# Design review: a minibinder for an LprI-like domain

An arginine stood out at one end of the target site, where two aspartates and another arginine from the starting binder converged on it. The target was a lysozyme inhibitor LprI-like N-terminal domain-containing protein from Chromobacteriaceae. The 64-residue minibinder laid its second helix across the target's helices, with a loop extending the interface at each end.

Target sequence: MKSCLLALLALFASHAALAEDDPCQNANSTLEINDCKQKQFDARDKALNGRYRELLKKLRADEAQSGAKDKPSALLIQAQRKWIAFRDADCNTKYQIYIDGSIRNAVFLDCKIERTEQRLKELDPKLW

Starting binder sequence: GLESKKKELEEDIKKLEKALEENKTSDNPDPEYTERRLKSQIQHNEFKIDHLDRGDKLKPLDPG

Here is the predicted structure of the unmutated complex.
């Protein structure tokens, strides 16, 4: 009997903690939402740029001993340039769909956050 | 205030434009990627200025 009551309280605390871990969930204005999402994007963009530069450094070291005609570092440079152009074009499309709405910047930043998070996963050092 | 926020965004754009110029002579391993990142950051600030100019900052969220 006593154990069931404690388990219910722990479950509710876990749900409340997860909901409160999203700093943008409780914002009440477009200014607050946009500022919150900007912070999220800036952190991911900085992390991706750092991860990308470290991966280039690794590929250049590895390929120095390789006979490959198409150097992996040069191929990754081309991939990353195409990826960021795609991200910007895709997210600008969403911005323009919502151009007359108050959520246009939030939609734009959500798109960039999602694309950048996916690219972080693709450039995980464990995969290279 | 709103005027102060807008001035801050405009100053950030000037800093980013200076960074674009400095990138032209950097030993950065991928200066084209960096140029795109900086232009994207400038665009963010321009969209935030547009948001302030339209008076959207206090409106409820419109989910569409």
């Amino acid at each position: 009997m006593k154990s069931c009551l404690l388990a219910l309280l722990a479950l509710f605390a876990s749900h409340a903690a997860l909901a409160e871990d999203d700093p943008c969930q409780n914002a009440n204005s477009t200014l607050e939402i946009n500022d919150c999402k900007q912070k999220q994007f800036d952190a991911r963009d900085k992390a991706l740029n750092g991860r990308y530069r470290e991966l280039l450094k690794k590929l250049r070291a590895d390929e120095a001993q390789s006979g490959a005609k198409d150097k992996p570092s040069a191929l990754l440079i081309q991939a990353q340039r195409k990826w960021i152009a795609f991200r910007d074009a895709d997210c600008n499309t969403k911005y323009q769909i919502y151009i007359d709405g108050s959520i246009r910047n939030a939609v734009f930043l959500d798109c960039k956050i999602e694309r950048t998070e996916q690219r972080l996963k693709e450039l995980d050092p464990k995969l290279w | 205030g709103l005027e102060s926020k807008k001035k801050e965004l405009e100053e950030d754009i000037k800093k980013l434009e200076k960074a674009l110029e400095e990138n032209k002579t950097s030993d950065n391993p991928d200066p084209e990627y960096t140029e795109r990142r900086l232009k994207s950051q400038i665009q963010h600030n321009e969209f935030k200025i547009d948001h302030l100019d339209r008076g959207d900052k206090l409106k409820p969220l419109d989910p569409g």

All structures and changes in binding described here were computed, and none was measured. Each round was compared with the reference, meaning the best design up to that point. Target residues are labelled as such, and all others belong to the binder.

## The second helix and the loop after it

Round 1. With F47->N, predicted binding weakened sharply. F47, on the second helix, had rested against target Y95 and F108 and made a backbone hydrogen bond to target N105. The variant could not be placed on the target with confidence, so its contacts were unknown. The starting design probably depended on that aromatic packing, and it remained the reference.

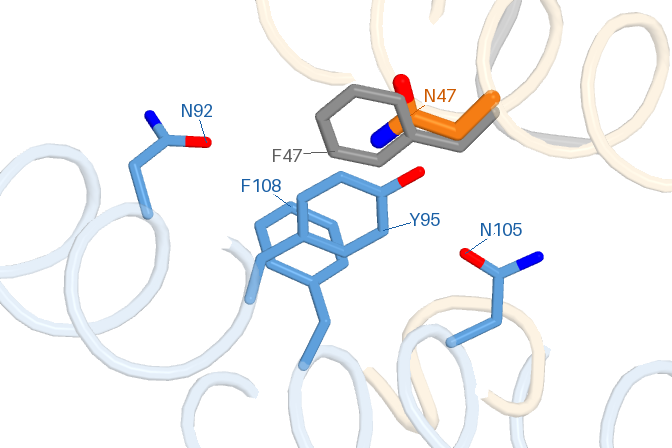
F47->N laid onto the earlier pose, with the old side chain gray, the new one orange, and target N92, Y95, N105 and F108 blue. Throughout, dashed lines are the polar contacts of just the one model drawn; some don't hold up in repeat predictions, and the text doesn't count them.

Round 2. Predicted affinity for the K57->A variant went up greatly, and it became the reference. In the C-terminal loop, alanine kept the lysine's backbone hydrogen bonds to target T30 and L31, along with the packing on target L31. K59 gained a backbone bond to target T30, while K48 lost its salt bridge to target D35. The loop held on mainly through its backbone, and a small side chain may have let it settle more closely.

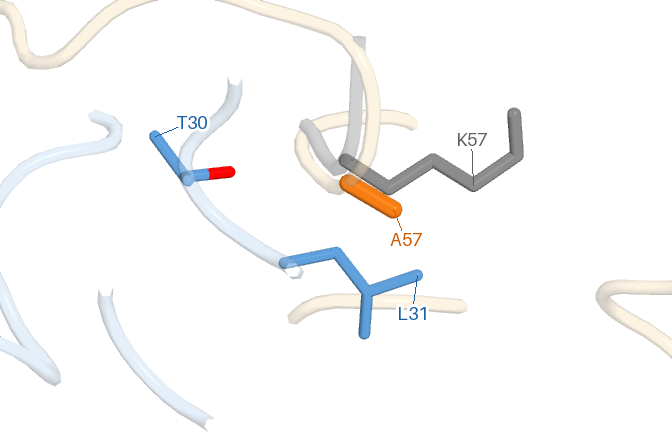
K57->A beside target T30 and L31.

Round 3. Introduced into the reference, Y33->H, Q43->I and F47->V produced a large loss in predicted binding. H33 still lay against target Y52, Q80 and I84 but lacked the tyrosine's hydrogen bond to target Q80. I43 could not replace the bond to target N92, and V47 reached target Y95 but no longer target F108. The second helix had lost contacts along its length, and no one substitution could be blamed.

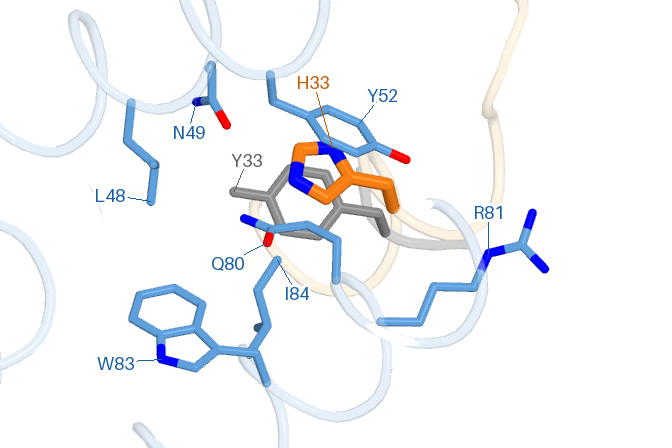
Y33->H among target residues including Y52, Q80, W83 and I84.

Round 4. With R54->D, modelled binding became much weaker. At the end of the second helix, R54 had bonded to the backbone of target I99 and lain against target R104 despite their like charges. D54 formed a salt bridge with that arginine, but D50 and D56 lost theirs. Another carboxylate probably crowded an already acidic cluster, so an apparently attractive charge swap came at its neighbours' expense.

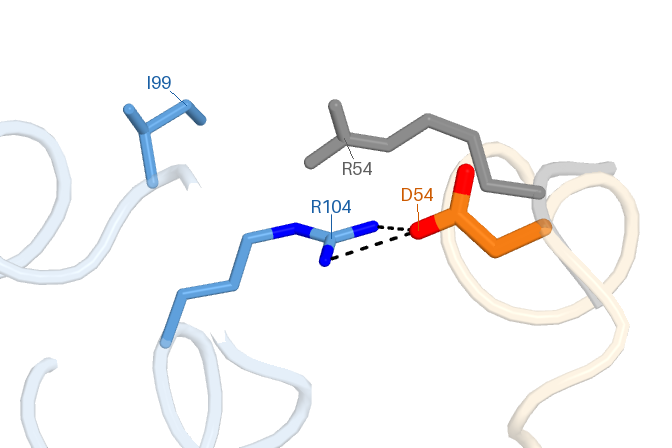
R54->D beside target I99 and R104.

Round 5. Predicted affinity for the F47->Q variant fell steeply. As with asparagine, no reliable pose emerged. In this reference too, a polar amide seemed a poor replacement for the ring against target Y95 and F108, even with glutamine's longer reach.

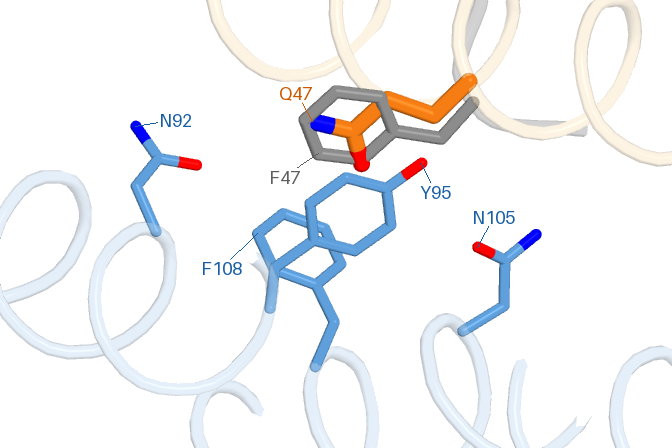
F47->Q laid onto the earlier pose, with target N92, Y95, N105 and F108.

Round 6. Made together in the reference, Q43->I, D50->S and K59->Q caused a large drop in computed binding. Isoleucine again gave up the hydrogen bond to target N92, and serine only grazed target R104, where D50 had formed a salt bridge. Q59 preserved the loop's backbone bond to target T30. S40 also lost its bond to target K112, so the damage appeared to lie along the helix, although the substitutions were not tested separately.

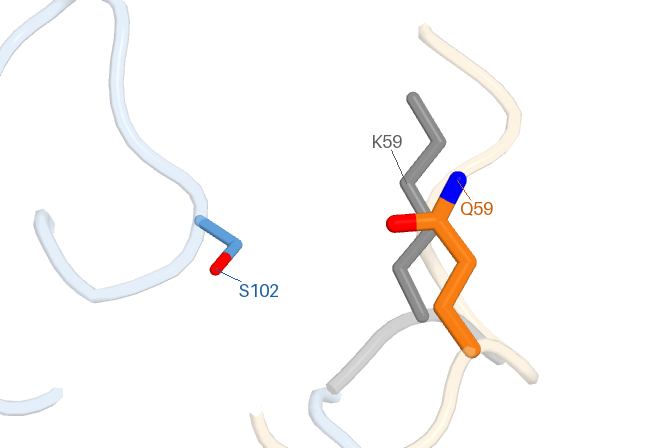
K59->Q with target S102.

Round 7. With R36->P, R37->P and L61->P, predicted binding weakened severely. P36 kept contact with target I84 but not target A85, and P37 lacked the salt bridge to target D45. In the loop, L61 had nestled among target T30, I33 and I103, of which proline retained only target I33. Consecutive prolines may also have strained the helix, since proline cannot donate a backbone hydrogen bond.

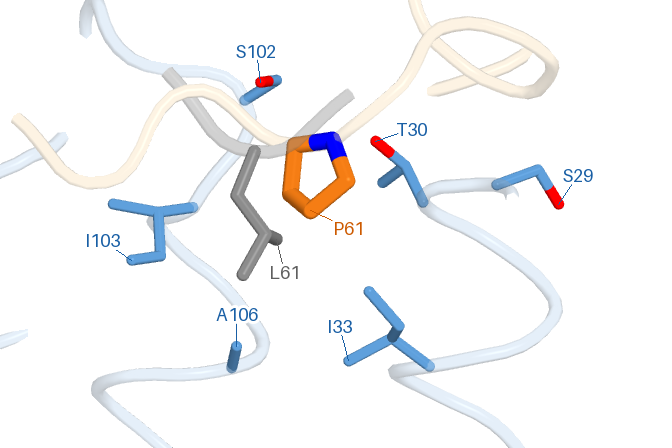
L61->P near target T30, I33, I103 and A106.

Round 8. Predicted affinity for the variant carrying H44->Y, K48->A and H51->D went up, and it became the reference, with A57 retained. H44 had hydrogen-bonded to target Q38. The longer tyrosine reached the backbone of target N34 and packed against target Q38, N105 and L109. A48 gave up the lysine's contact with target Q38, possibly leaving room for that ring.

D51 exchanged the histidine's bonds to target T30 and S102 for a hydrogen bond to target N34 and a salt bridge to target R104. Unlike D54, it joined that arginine without displacing D50 or D56. The gain belonged to the three substitutions as a set.

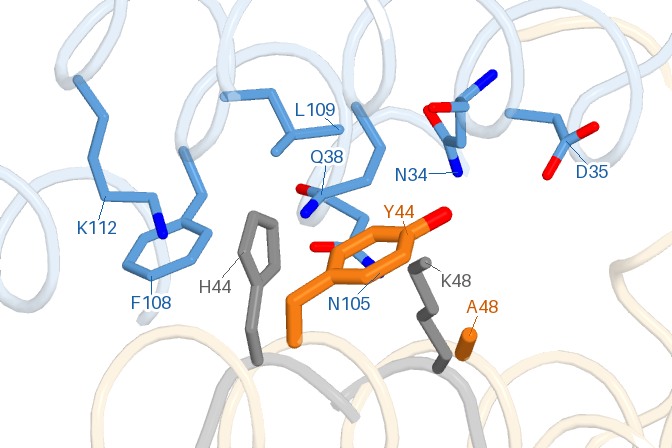
H44->Y and K48->A near target N34, Q38, N105 and L109.

## The loop before the second helix

Round 9. Introduced into the reference, N28->W produced essentially no net change in predicted binding and was not kept. The asparagine's hydrogen bond to target R53 disappeared, and tryptophan found no lasting partner. D30 lost its bond to target Y52 but picked up target N49 and R53, which may have compensated.

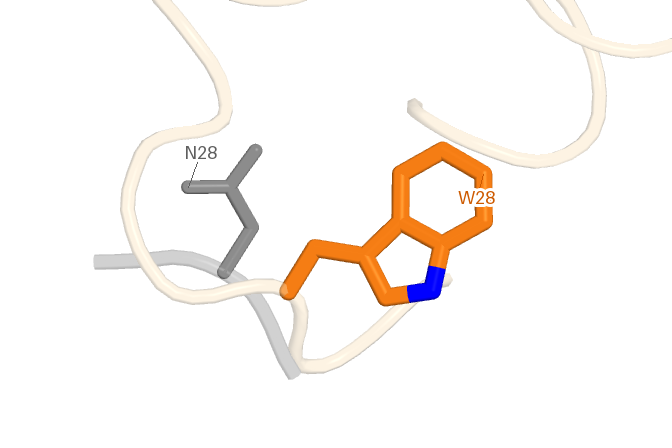
N28->W, with the old binder laid onto the new pose and no target residue near enough to draw.

Round 10. With P29->V, modelled binding held about steady, and the reference stood. Proline had touched target R53 and L56, whereas valine touched only the leucine. Either small nonpolar side chain seemed adequate at this edge.

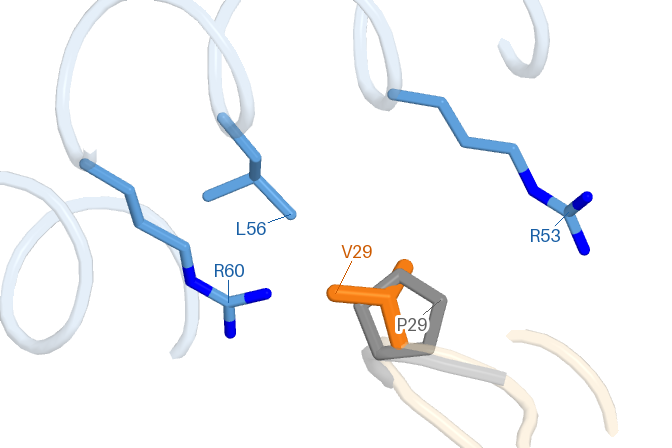
P29->V beside target R53, L56 and R60.

## The flanks of the interface

Round 11. Predicted affinity for the variant with E32->L, A57->N and L61->F went down. Leucine could not maintain the glutamate's salt bridge to target R81. N57 kept the backbone bond to target T30 but only packed against target L31. F61 lost the leucine's close fit among target T30, I33, I103 and A106, suggesting that the ring suited that patch poorly. Any of these changes could have contributed.

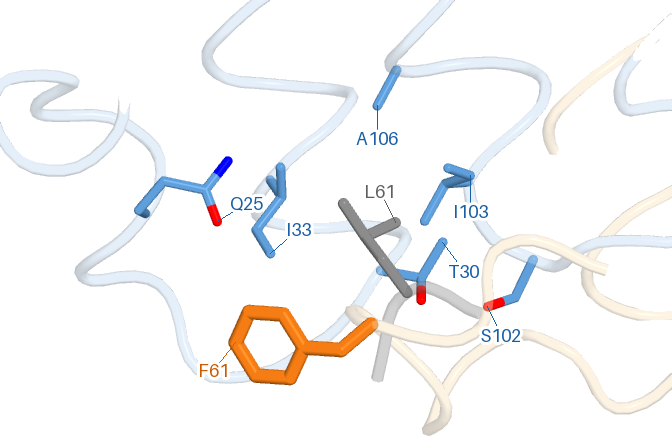
L61->F with target Q25, T30, I33, S102, I103 and A106.

Round 12. Placed in the reference, K5->L, D30->L and L58->F brought a large loss in predicted binding. K5, on the first helix, had paired with target D35, and D30 had bonded to target Y52 and R81. L58 had only brushed target S29. Leucines could not supply those polar interactions, but without a trustworthy pose the cause remained uncertain.

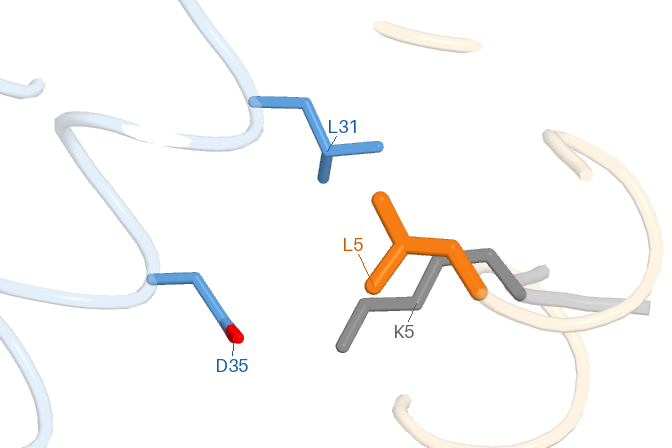
K5->L laid onto the earlier pose, beside target L31 and D35.

Round 13. With K5->I, Q43->F and L61->K, computed binding weakened greatly. The binder adopted a different pose, with I5 against target A74 and Q78 instead of the lysine's partners, target L31 and D35. Neither F43 nor K61 held a stable contact. Removing polar partners for target D35 and N92 while putting a charge at a nonpolar patch plausibly undermined the original placement.

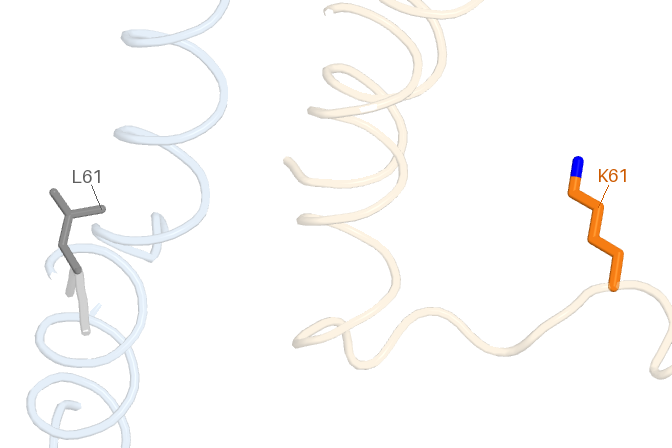
L61->K, with the old binder laid onto the new pose and no target residue within drawing range.

## Along the second helix and into the tail

Round 14. Predicted affinity for the R54->Q variant stayed about the same, and R54 was retained. Glutamine lost the bond to the backbone of target I99 and scarcely met target R104. Those contacts therefore looked dispensable, supporting the inference that the trouble with D54 had been its negative charge, although the reference had changed in between.

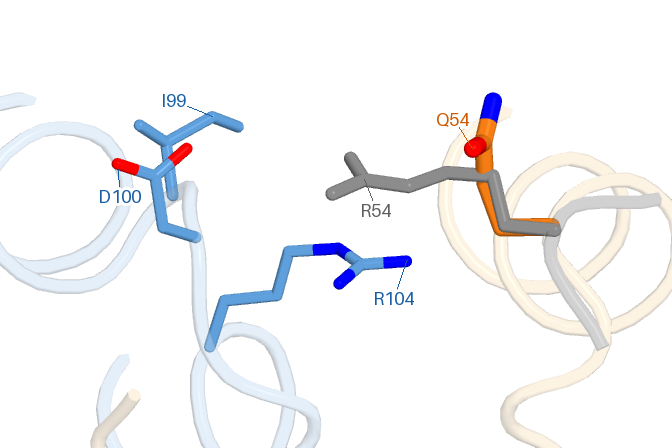
R54->Q near target I99, D100 and R104.

Round 15. Introduced into the reference, Y33->L, R36->Y and A57->I produced a steep loss in modelled binding. Both helix positions kept their packing around target I84, but L33 lacked the hydrogen bond to target Q80 and Y36 the salt bridge to target D88. I57 lost the backbone bond to target L31, and the loop's bonds to target T30 were rearranged. Either the missing polar contacts or a bulky, branched residue in the loop could have been responsible.

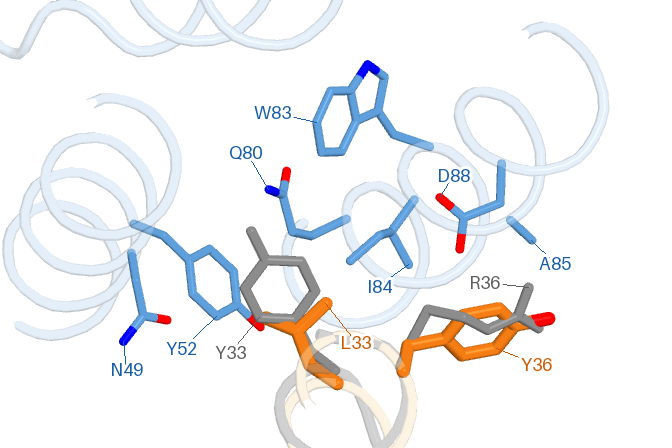
Y33->L and R36->Y near target Y52, Q80, I84, A85 and D88.

Round 16. With K5->R, D56->N and P60->D, predicted binding held roughly steady, and none was carried forward. Arginine reproduced the lysine's contacts with target L31 and D35, and D60 kept the backbone bond to target S102. N56 stayed against target S102 but lost its bonds to target T30 and R104. D50 and D51 probably gave that arginine enough negative charge.

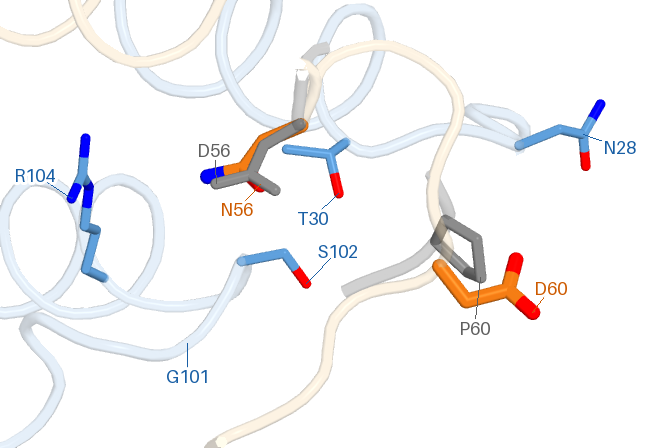
D56->N and P60->D with target N28, T30, G101, S102 and R104.

Round 17. Predicted affinity for the F47->N variant, made this time in the current reference, stayed about the same, and F47 was kept. N47 lost contact with target F108 but lay against target Y95 and hydrogen-bonded to target N105 through both backbone and side chain. D50 lost its salt bridge to target R104.

The same substitution had been very costly in round 1. The changes adopted since then may have secured the pose well enough for asparagine to make its own bonds, so the need for a ring appeared to depend on the surrounding design.

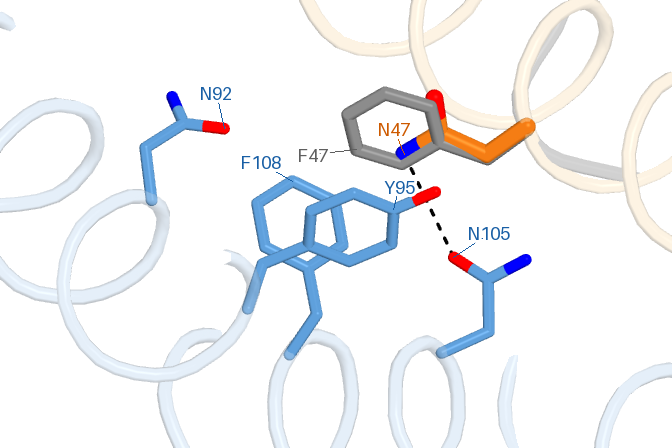
F47->N among target N92, Y95, N105 and F108.

Round 18. Added to the reference, G1->M, T34->E and D62->S made no appreciable difference to predicted binding and were not adopted. Position 1 still had no steady partner, and E34, on the second helix, only skimmed target N49. S62 preserved the aspartate's backbone bonds to target S102 and I103.

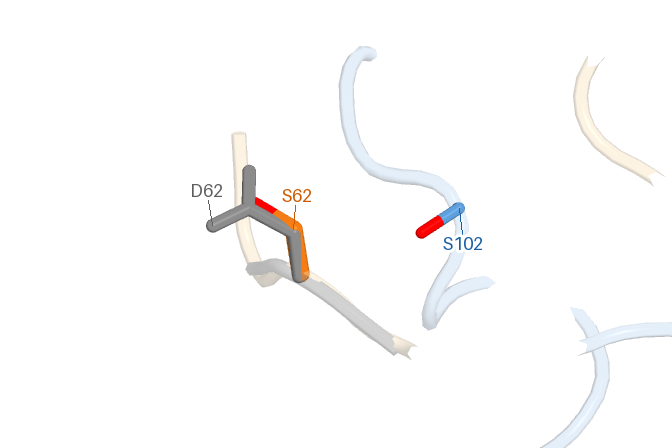
D62->S beside target S102.

Round 19. With D62->S alone, computed binding again held about steady, leaving the reference in place. The bonds to target S102 and I103 came from the binder's main chain, which probably explained why the carboxylate was not missed.

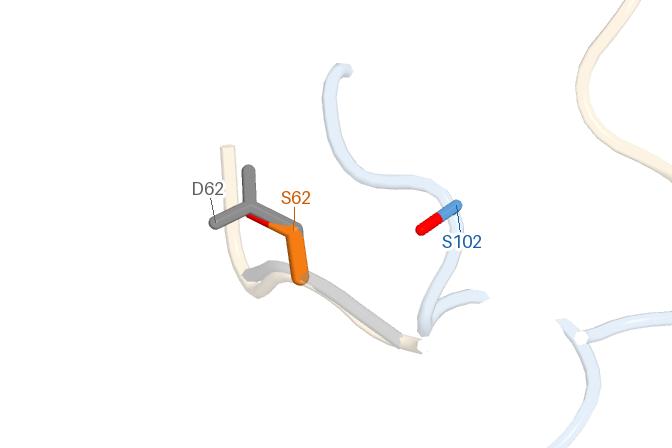
The single substitution D62->S, with target S102.

## The interface as a whole

The best design was the one from round 8, carrying H44->Y, K48->A, H51->D and K57->A. Its predicted binding was far better than that of the start, and its interface was modelled with confidence.

Best binder sequence: GLESKKKELEEDIKKLEKALEENKTSDNPDPEYTERRLKSQIQYNEFAIDDLDRGDALKPLDPG

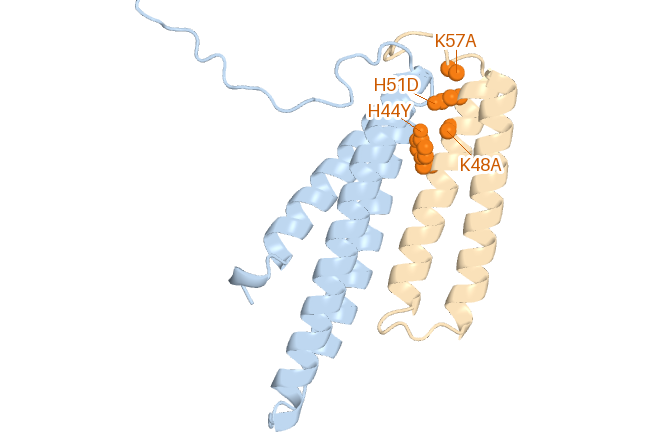
The whole final complex, with the target pale blue, the binder pale orange and the side chains that differ from the start as orange spheres.

The predictions favored a second helix that combined packing with matched polar groups. Y33 packed and hydrogen-bonded at target Q80, R36 and R37 met target D88 and D45, and Q43 bonded to target N92. At the flanks, a positive residue at position 5 suited target D35, and the acids D30 and E32 suited target R81. Evidence for these positions came from combined substitutions, so their individual weights remained uncertain.

Further along the helix, the favored arrangement was Y44, A48 and D51 together, with acidic partners around target R104. Phenylalanine against target Y95 and F108 was the safest choice at position 47, where asparagine was tolerated only in the improved design. In the tail, the predictions preferred a small residue at 57, leucine at 61 and a backbone able to bond to target T30, L31, S102 and I103. Positions 28, 29, 60 and 62 accepted the replacements tried, and position 54 accepted neutral glutamine.

The predictions argued against aspartate at 54, and against combinations that put prolines in the helix, bulk at 57, or nonpolar side chains in place of the polar partners at 5, 30, 32 and 43.